Designing a nanobody against a Bdellovibrio HPt domain

The target is a protein from Bdellovibrio containing a histidine phosphotransfer (HPt) domain. The site spans its N-terminal loop and neighboring helices.

Target sequence: MSGMTVPLDAKQKYLSRRLAELAKIQEMAHAPDWEFVIKVGHQIKGNAKTFEFPSLSHLGARLEEAGNVKDPHLLKDVCDELQANLESLNQNLTSSV

Starting nanobody: QVQLQESGGGLVQAGGSLRLSCAASGQTFGILAMGWFRQAPGKEREFVALITFDGDVTYYADSVQGRFTISRDNAETTVYLQMNSLKPEDTAVYYCAAYQDDEDDPNGVTIYWGQGTQVTVSS

The two are predicted to dock like this:
Amino acid sequence: MSGMTVPLDAKQKYLSRRLAELAKIQEMAHAPDWEFVIKVGHQIKGNAKTFEFPSLSHLGARLEEAGNVKDPHLLKDVCDELQANLESLNQNLTSSV
Amino acid sequence: QVQLQESGGGLVQAGGSLRLSCAASGQTFGILAMGWFRQAPGKEREFVALITFDGDVTYYADSVQGRFTISRDNAETTVYLQMNSLKPEDTAVYYCAAYQDDEDDPNGVTIYWGQGTQVTVSS
């Protein structure tokens, strides 16, 4: 089948992992683990499109940038946007595919 | 272009083990993930396992979870599938896949396939 790049359950596991990581970052917002922020951002930037979530790639890059420059305002803005996007993608998977 | 060569298939009795290998060659820069699919006679190709190269995160089909392990060689673009506790229903041609970043579409991925290696599990 032409759509067999990644199965639904792998896509769901990917989103669940990213939501859990985002929650950890937000719990530490007043004393961020910048190395963890960079790691998560780098991974999302590099592999989100493999799971057919190309819209997350630019958010991964922005998260990585926030960690590199240690900018807590950029971190908050990116995390809020990531949260909204991850939740929307997760809802779309459970309701349609 | 990327070429994928599978190896390690063969005939094994139920309960046995096999280890598959897949070596990528050619223009392997930008490979984001590699994985395994399988196709039994008369069936559609189905997902088996995937490993992402950034962070080595693994994903498995439910039918193989706990029995199969995907891993990769840190030296480069070779992935392995350790298949334990094999069952007759695992009989299939196993195909390696590689997911490469598309140079012309920042949202796109190009998928390459190997020619396959036969695994036959006898009862």
């Amino acid at each position: 089948m032409s759509g067999m790049t990644v199965p639904l359950d792998a896509k769901q596991k990917y989103l669940s992992r990213r939501l859990a990581e985002l929650a950890k970052i937000q719990e530490m917002a007043h004393a961020p683990d910048w190395e963890f922020v960079i790691k998560v951002g780098h991974q999302i930037k590099g592999n989100a499109k493999t799971f057919e979530f190309p819209s997350l790639s630019h958010l991964g890059a922005r998260l990585e940038e926030a960690g590199n420059v240690k900018d807590p305002h950029l971190l908050k803005d990116v995390c809020d946007e990531l949260q909204a996007n991850l939740e929307s993608l997760n809802q779309n998977l459970t309701s349609s595919v | 272009q990327v070429q994928l060569q599978e190896s390690g298939g063969g005939l094994v009795q139920a309960g046995g083990s096999l280890r598959l290998s897949c070596a990528a060659s050619g223009q392997t820069f930008g490979i984001l993930a590699m994985g395994w699919f399988r196709q039994a006679p008369g069936k559609e190709r189905e997902f088996v396992a995937l490993i992402t190269f950034d962070g080595d995160v693994t994903y498995y089909a439910d039918s193989v979870q706990g029995r199969f392990t995907i891993s990769r060689d840190n030296a480069e673009t070779t992935v392995y599938l350790q298949m334990n506790s094999l069952k007759p229903e695992d009989t299939a041609v196993y195909y390696c896949a590689a997911y490469q970043d598309d140079e012309d579409d920042p949202n796109g991925v190009t998928i390459y396939w190997g020619q396959g290696t036969q695994v036959t599990v006898s009862s």

Numbering is sequential along each chain, not by an antibody scheme. All structures and binding effects here are computed; none is measured. Substitutions are always in the nanobody, and each mutant is built on and compared with the parent, the best design so far.

1. D54V/G55D/N107D changes CDR2 and CDR3. Asp54 and Gly55 only graze the target around Gln43, while Asn107 rests on target Pro54. The predicted verdict is beneficial, and this mutant becomes the parent. Val54 lies against target Gln43 and Asn47. Asp55 forms salt bridges with target Arg17 and Arg18 and hydrogen-bonds to Asn47, and Asp107 adds a hydrogen bond to target His58. Any of these could contribute.

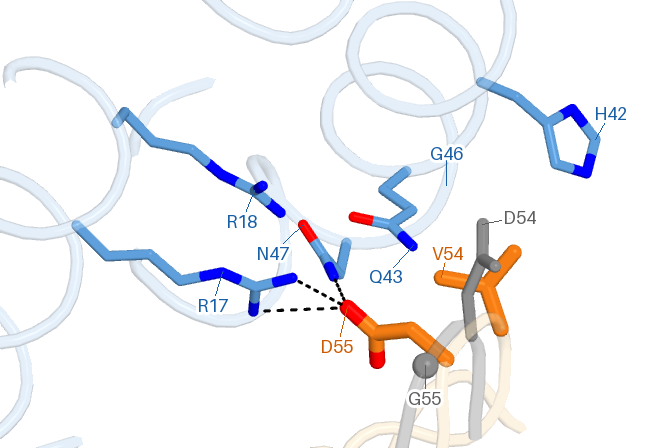
D54V and G55D near target Arg17, Arg18, Gln43 and Asn47, with old side chains gray, new ones orange and target residues blue. Throughout, dashed lines are the polar contacts of just the one model drawn; some don't hold up in repeat predictions, and the text doesn't count them.

2. V54S replaces the valine lying against target Gln43 and Asn47. It is predicted to weaken binding. Serine hydrogen-bonds to Asn47, but that apparently does not repay the lost nonpolar packing.

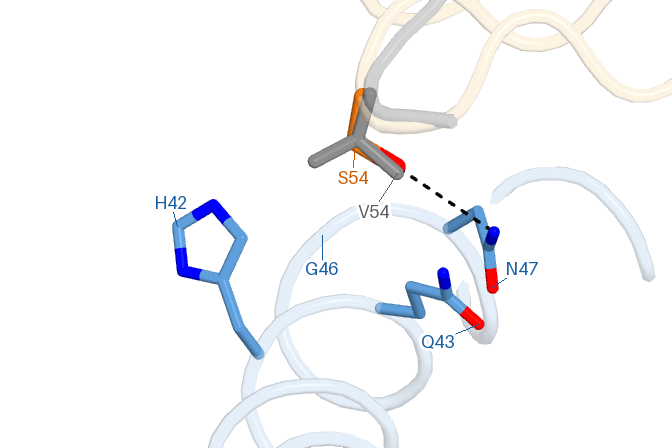
V54S beside target Gln43 and Asn47.

3. V54F/D101N/G108K alters the same valine and two CDR3 residues: Asp101, salt-bridged to target Lys49, and Gly108, which brushes it. Scoring places the mutant below the parent. Phe54 contacts target His42 instead, Asn101 keeps only a hydrogen bond to Lys49, and Lys108 adds little contact. The lost charge pair and displaced packing are both plausible causes.

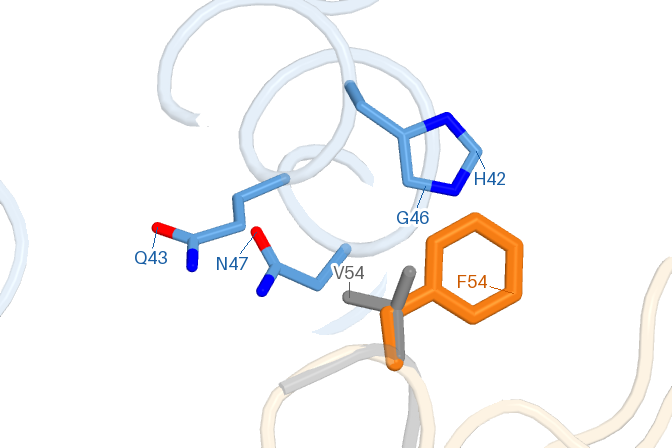
V54F beside target His42, Gln43 and Asn47.

4. A33T/Y99R/D101L changes Ala33 in CDR1, which skims target Thr50; Tyr99 in CDR3, which lies on target Val6 and Thr50; and the salt-bridging Asp101. What this does to predicted binding is weaken it greatly. No reliable complex emerges, so the cause is unclear, although leucine cannot pair with the charge of target Lys49.

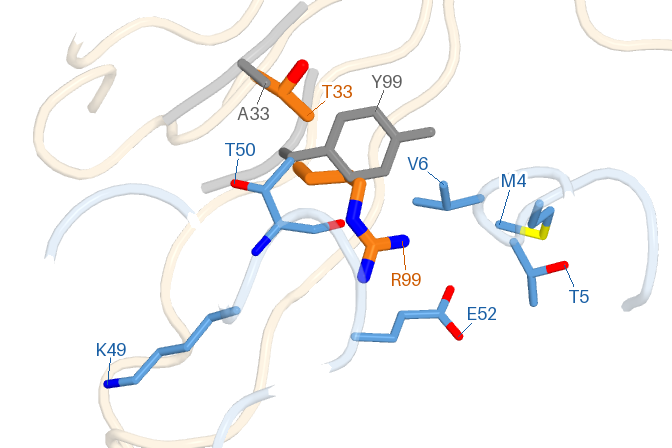
Y99R and A33T near target Val6, Lys49 and Thr50.

5. T52D replaces a CDR2 threonine touching target Asn47 and Phe51. The computed verdict is favorable, and Asp52 joins the parent. It gives up Phe51 but hydrogen-bonds to Asn47. A carboxylate is a good acceptor for an asparagine amide, which probably explains the gain.

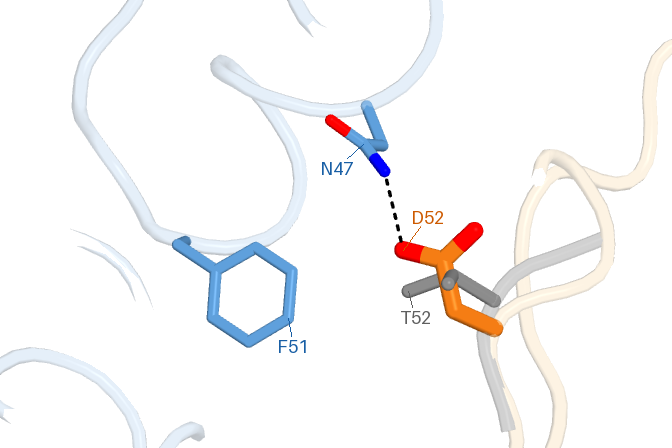
T52D beside target Asn47 and Phe51.

6. Y99R alone replaces the tyrosine on target Val6 and Thr50. It weakens modelled binding. Arg99 turns to target Met4 and hydrogen-bonds to its backbone, while binder Ile111 loses target Thr5. Here the new contacts seem not to make up for the ring's packing.

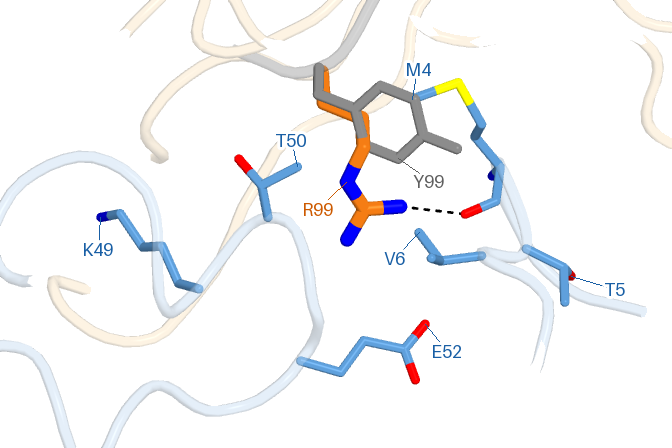
Y99R near target Met4, Val6 and Thr50.

7. L32K/V57I/Y99R combines that substitution with changes to Leu32, which leans on target Lys49, and Val57, which grazes target Arg17. The prediction is about level with the parent, which stays. Lys32 makes little contact, Ile57 settles against Arg17, and Arg99 now hydrogen-bonds to target Thr50. The added substitutions appear to offset the cost of Y99R.

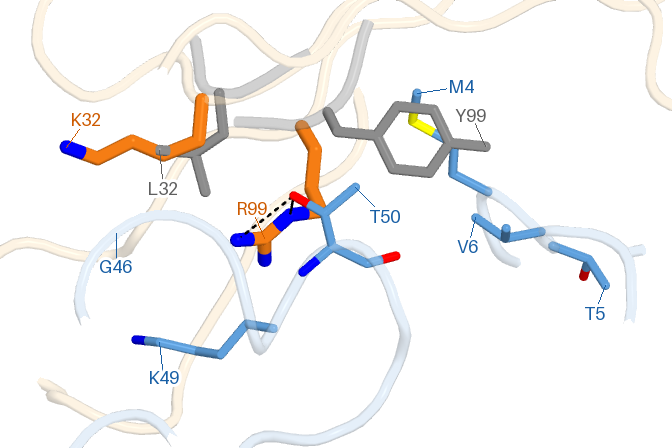
Y99R and L32K near target Gly46, Lys49 and Thr50.

8. L32N/Y99K/V109W replaces Leu32 and Val109, both against target Lys49, and Tyr99 on target Val6 and Thr50. The effect on computed binding is to weaken it. Asn32 hydrogen-bonds to the backbone of target Gly46, Lys99 does so to Thr50, and Trp109 stays on Lys49. Binder Asp107 loses its packing with target Pro54, but the contacts give no clear explanation.

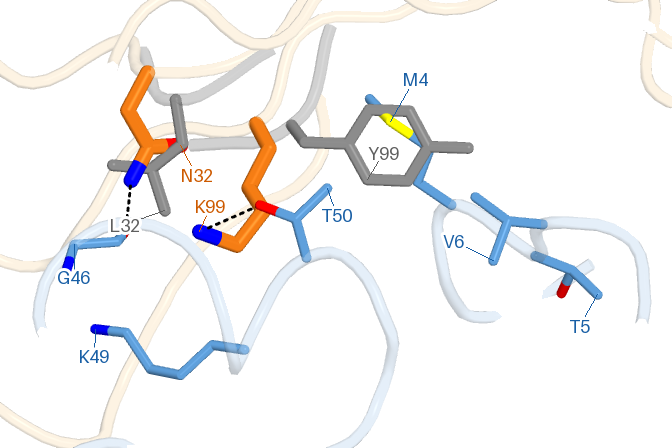
Y99K and L32N near target Gly46, Lys49 and Thr50.

9. D55G restores the starting glycine in place of the aspartate that engages target Arg17, Arg18, Gln43 and Asn47. The predicted verdict is detrimental. Glycine only brushes Gln43 and Asn47, and the salt bridges vanish. This isolates Asp55 as a contributor, probably through charge pairing and hydrogen bonding.

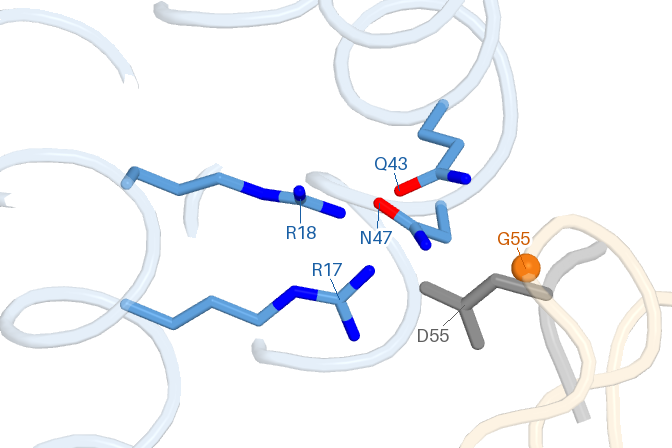
D55G near target Arg17, Arg18, Gln43 and Asn47.

10. L32H/V57T/Y99N puts polar residues in place of Leu32 on target Lys49, Val57 near target Arg17, and Tyr99 on target Val6 and Thr50. It leaves predicted binding about unchanged, and the parent stays. His32 hydrogen-bonds to Thr50 and Asn99 to the backbone of target Met4, while Thr57 remains peripheral. Binder Asp55 loses its bond to target Asn47, so gains and losses may cancel.

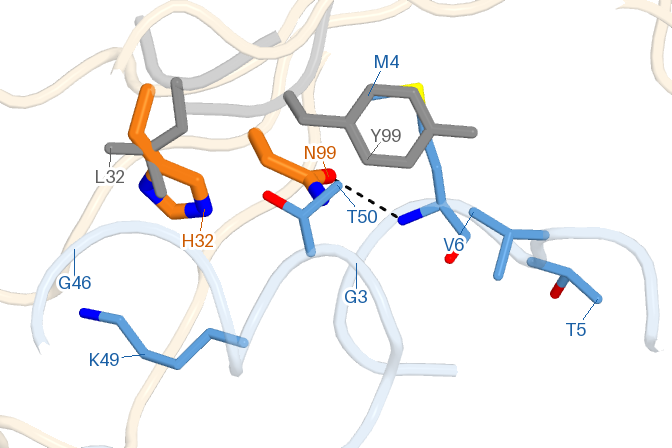
Y99N and L32H near target Met4, Lys49 and Thr50.

11. D55W exchanges the aspartate paired with target Arg17 and Arg18 for a bulky aromatic. Scoring puts it far below the parent. The model cannot place the nanobody with confidence. Since glycine costs less, tryptophan probably adds crowding to the loss of charge.

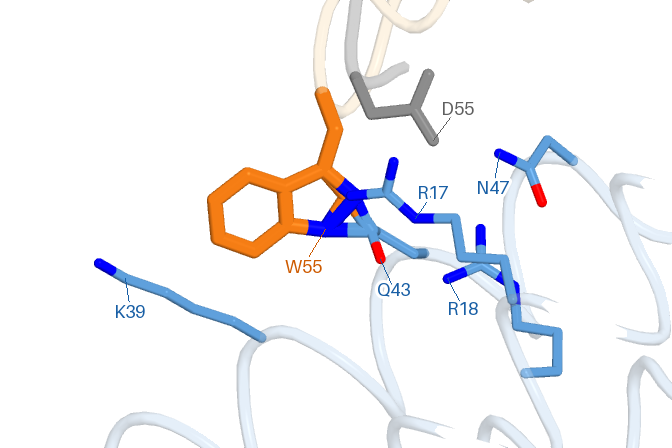
D55W near target Arg17, Arg18, Gln43 and Asn47.

12. V54S returns, now on the parent carrying Asp52, where Val54 covers target Gln43, Gly46 and Asn47. This time predicted binding falls steeply. Serine again hydrogen-bonds to Asn47, but binder Asp55 loses its bonds to target Arg18 and Asn47. Valine may both supply packing and help position its neighbor.

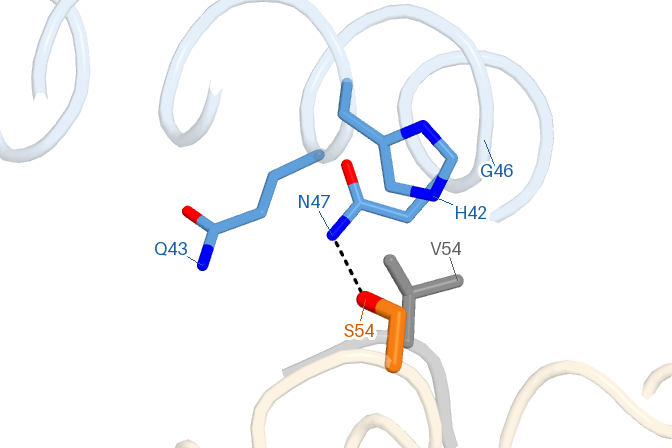
V54S beside target Gln43, Gly46 and Asn47.

13. D55Q/V57Q/Y99M changes Asp55 at the target's arginine pair, Val57 at the edge of Arg17, and Tyr99 on target Val6 and Thr50. The computed verdict is strongly detrimental. Gln55 hydrogen-bonds to target Arg18 and Asn47, Gln57 does so to Arg17, and Met99 keeps only Thr50. Neutral hydrogen bonds may be a poor replacement for salt bridges, though the other substitutions could share the blame.

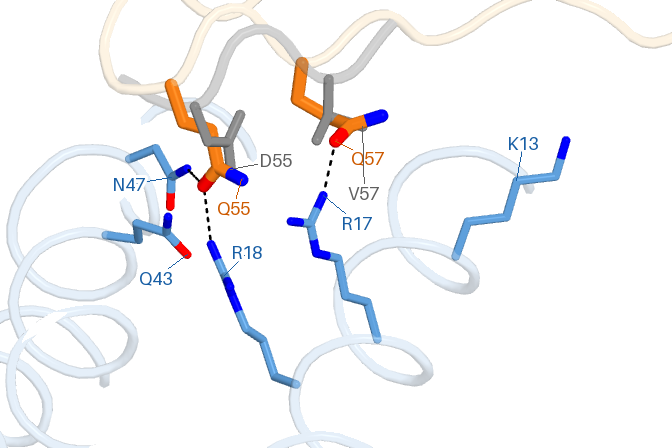
D55Q and V57Q near target Arg17, Arg18 and Asn47.

14. L32N/A33Q/V109D replaces Leu32 and Val109, both on target Lys49, and Ala33 near target Thr50. It is predicted to weaken binding greatly. Asn32 makes little contact, Gln33 and Asp109 hydrogen-bond to Thr50, and Asp109 forms a salt bridge with Lys49. These bonds may not repay the cost of stripping water from polar groups and losing nonpolar contact with the lysine's long chain.

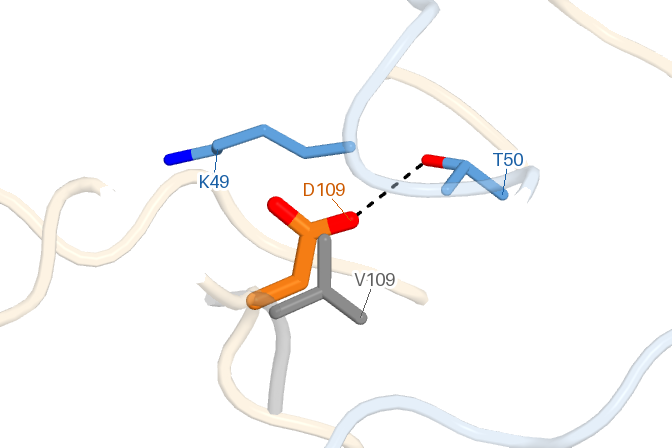
V109D beside target Lys49 and Thr50.

15. L32K/Y99R/T110I changes Leu32 on target Lys49, Tyr99 on target Val6 and Thr50, and Thr110, which has no lasting target contact. Scoring places it above the parent, and all three substitutions are carried forward. Arg99 lies along target Met4, Lys49 and Thr50 and hydrogen-bonds to Thr50 and the Gly46 backbone, despite the like charge of Lys49. Binder Gly108 gains a backbone hydrogen bond to Lys49. Lys32 only grazes the target and Ile110 makes no steady contact, so they may act by shaping the loops. Because Y99R alone is unfavorable, the credit goes to the combination.

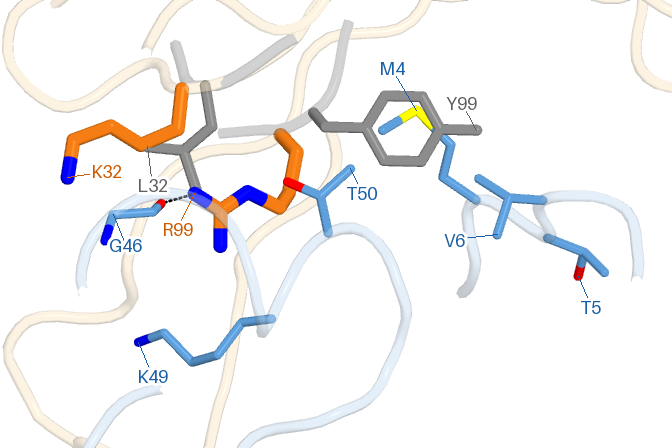
Y99R and L32K near target Met4, Gly46, Lys49 and Thr50.

16. V109I slightly enlarges the valine against target Lys49. It leaves expected binding about as it is, so valine stays. Isoleucine keeps the contact, while binder Arg99 moves off Lys49, losing both packing and a possible repulsion. Either branched side chain seems to fit.

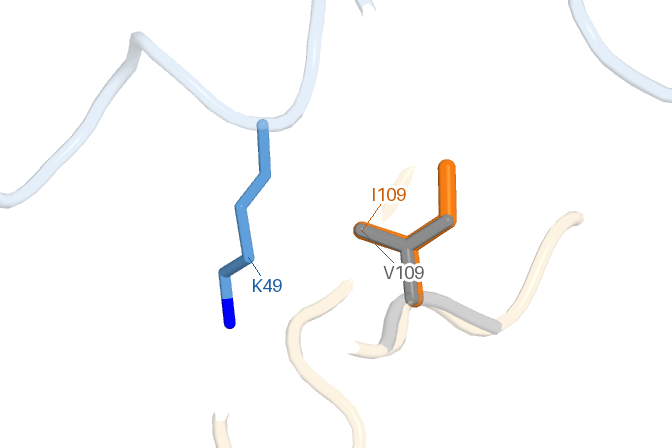
V109I beside target Lys49.

17. A33F/R99D/V109G changes Ala33, close to target Met4 and Thr50; Arg99, bonded to target Gly46 and Thr50; and Val109 on target Lys49. The predicted verdict is severely detrimental. No dependable binding arrangement is found. Crowding at 33, the shorter, oppositely charged residue at 99 and lost packing at 109 are all candidate causes.

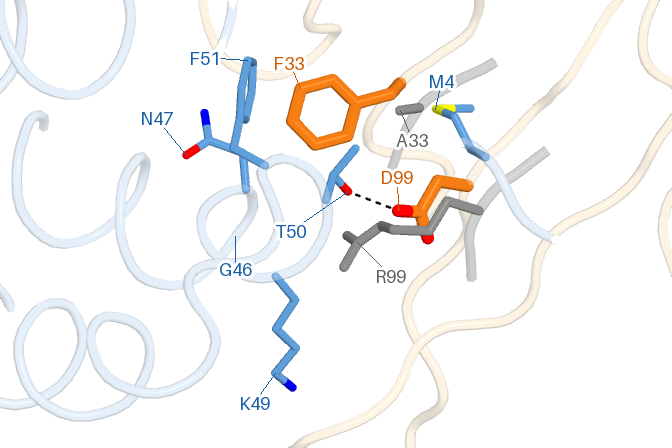
R99D and A33F near target Met4, Gly46, Lys49 and Thr50.

18. K32R/D55P/Y59L alters Lys32, which skims target Gly46; Asp55 at the target's arginine pair; and Tyr59, which rests on target Ala10, Lys13 and Phe51. It sharply weakens predicted binding, and the modelled complex is too uncertain to read. Losing Asp55 is a likely factor, and proline's rigidity or the missing tyrosine ring may add to it.

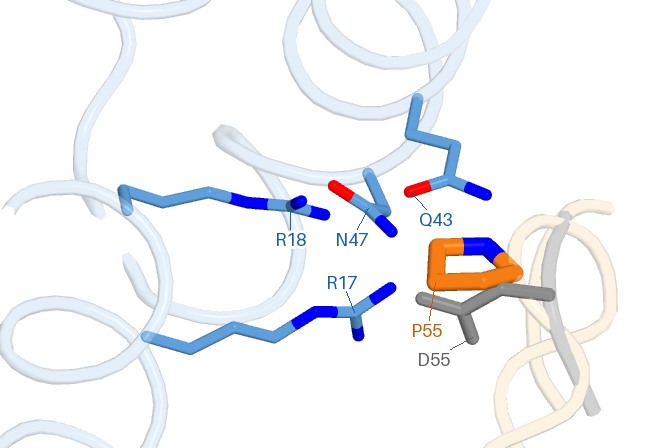
D55P laid onto the parent's pose, near target Arg17, Arg18 and Asn47.

19. V54P/D107V/I111F replaces Val54 on target Gln43, Gly46 and Asn47; Asp107, hydrogen-bonded to target His58; and Ile111 on target Gly3 and Met4. The prediction falls far below the parent. The nanobody shifts: binder Pro54 has no steady contact, Val107 loses the His58 bond, and Phe111 moves to target Val6 and Thr50. Framework Phe37 and Arg45 lose their original partners in the target's N-terminal loop. Disturbing several anchors at once probably explains the drop.

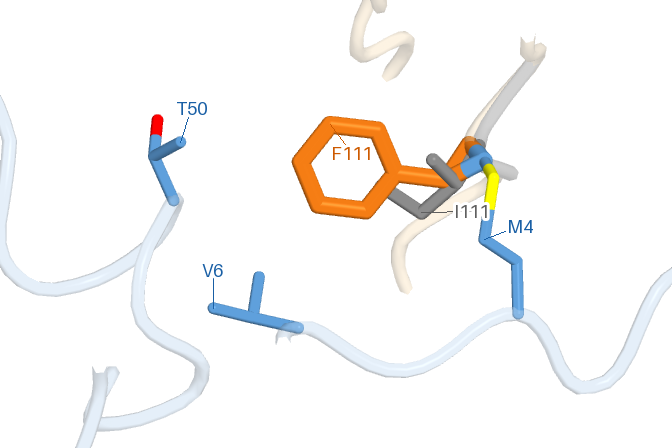
I111F near target Met4, Val6 and Thr50, with the old binder laid onto the new pose.

The best design is mutant 15, carrying L32K/T52D/D54V/G55D/Y99R/N107D/T110I. It is predicted to bind far better than the start, with a confidently modelled interface.

Final nanobody: QVQLQESGGGLVQAGGSLRLSCAASGQTFGIKAMGWFRQAPGKEREFVALIDFVDDVTYYADSVQGRFTISRDNAETTVYLQMNSLKPEDTAVYYCAARQDDEDDPDGVIIYWGQGTQVTVSS

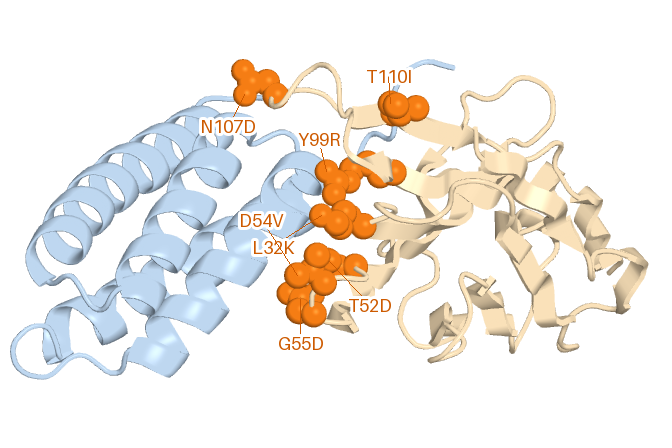
The final complex, with the target pale blue, the nanobody pale orange and side chains that differ from the start as orange spheres.

The predictions favor, most clearly, a CDR2 with aspartate at 55 facing target Arg17 and Arg18, aspartate at 52 bonding to target Asn47, and compact, nonpolar valine at 54. Around target Lys49, the favored design keeps Asp101 for charge pairing and valine at 109, where isoleucine also serves. Arg99 is favored only in combination, here with Lys32 and Ile110.

Other modelled contacts are not tested singly. Binder Asp107 bonds to target His58, Leu50 and Tyr59 meet target Phe51, and Phe37, Arg45, Phe47, Ile111 and Trp113 hold the target's N-terminal loop.

The predictions argue against removing the charge at 55 or putting serine at 54. With less certainty, since these changes come in groups, they also disfavor enlarging Ala33, neutralizing Asp101 and placing proline at 54 or 55. Extra polar bonds do not reliably improve predicted binding when they come at the cost of nonpolar packing.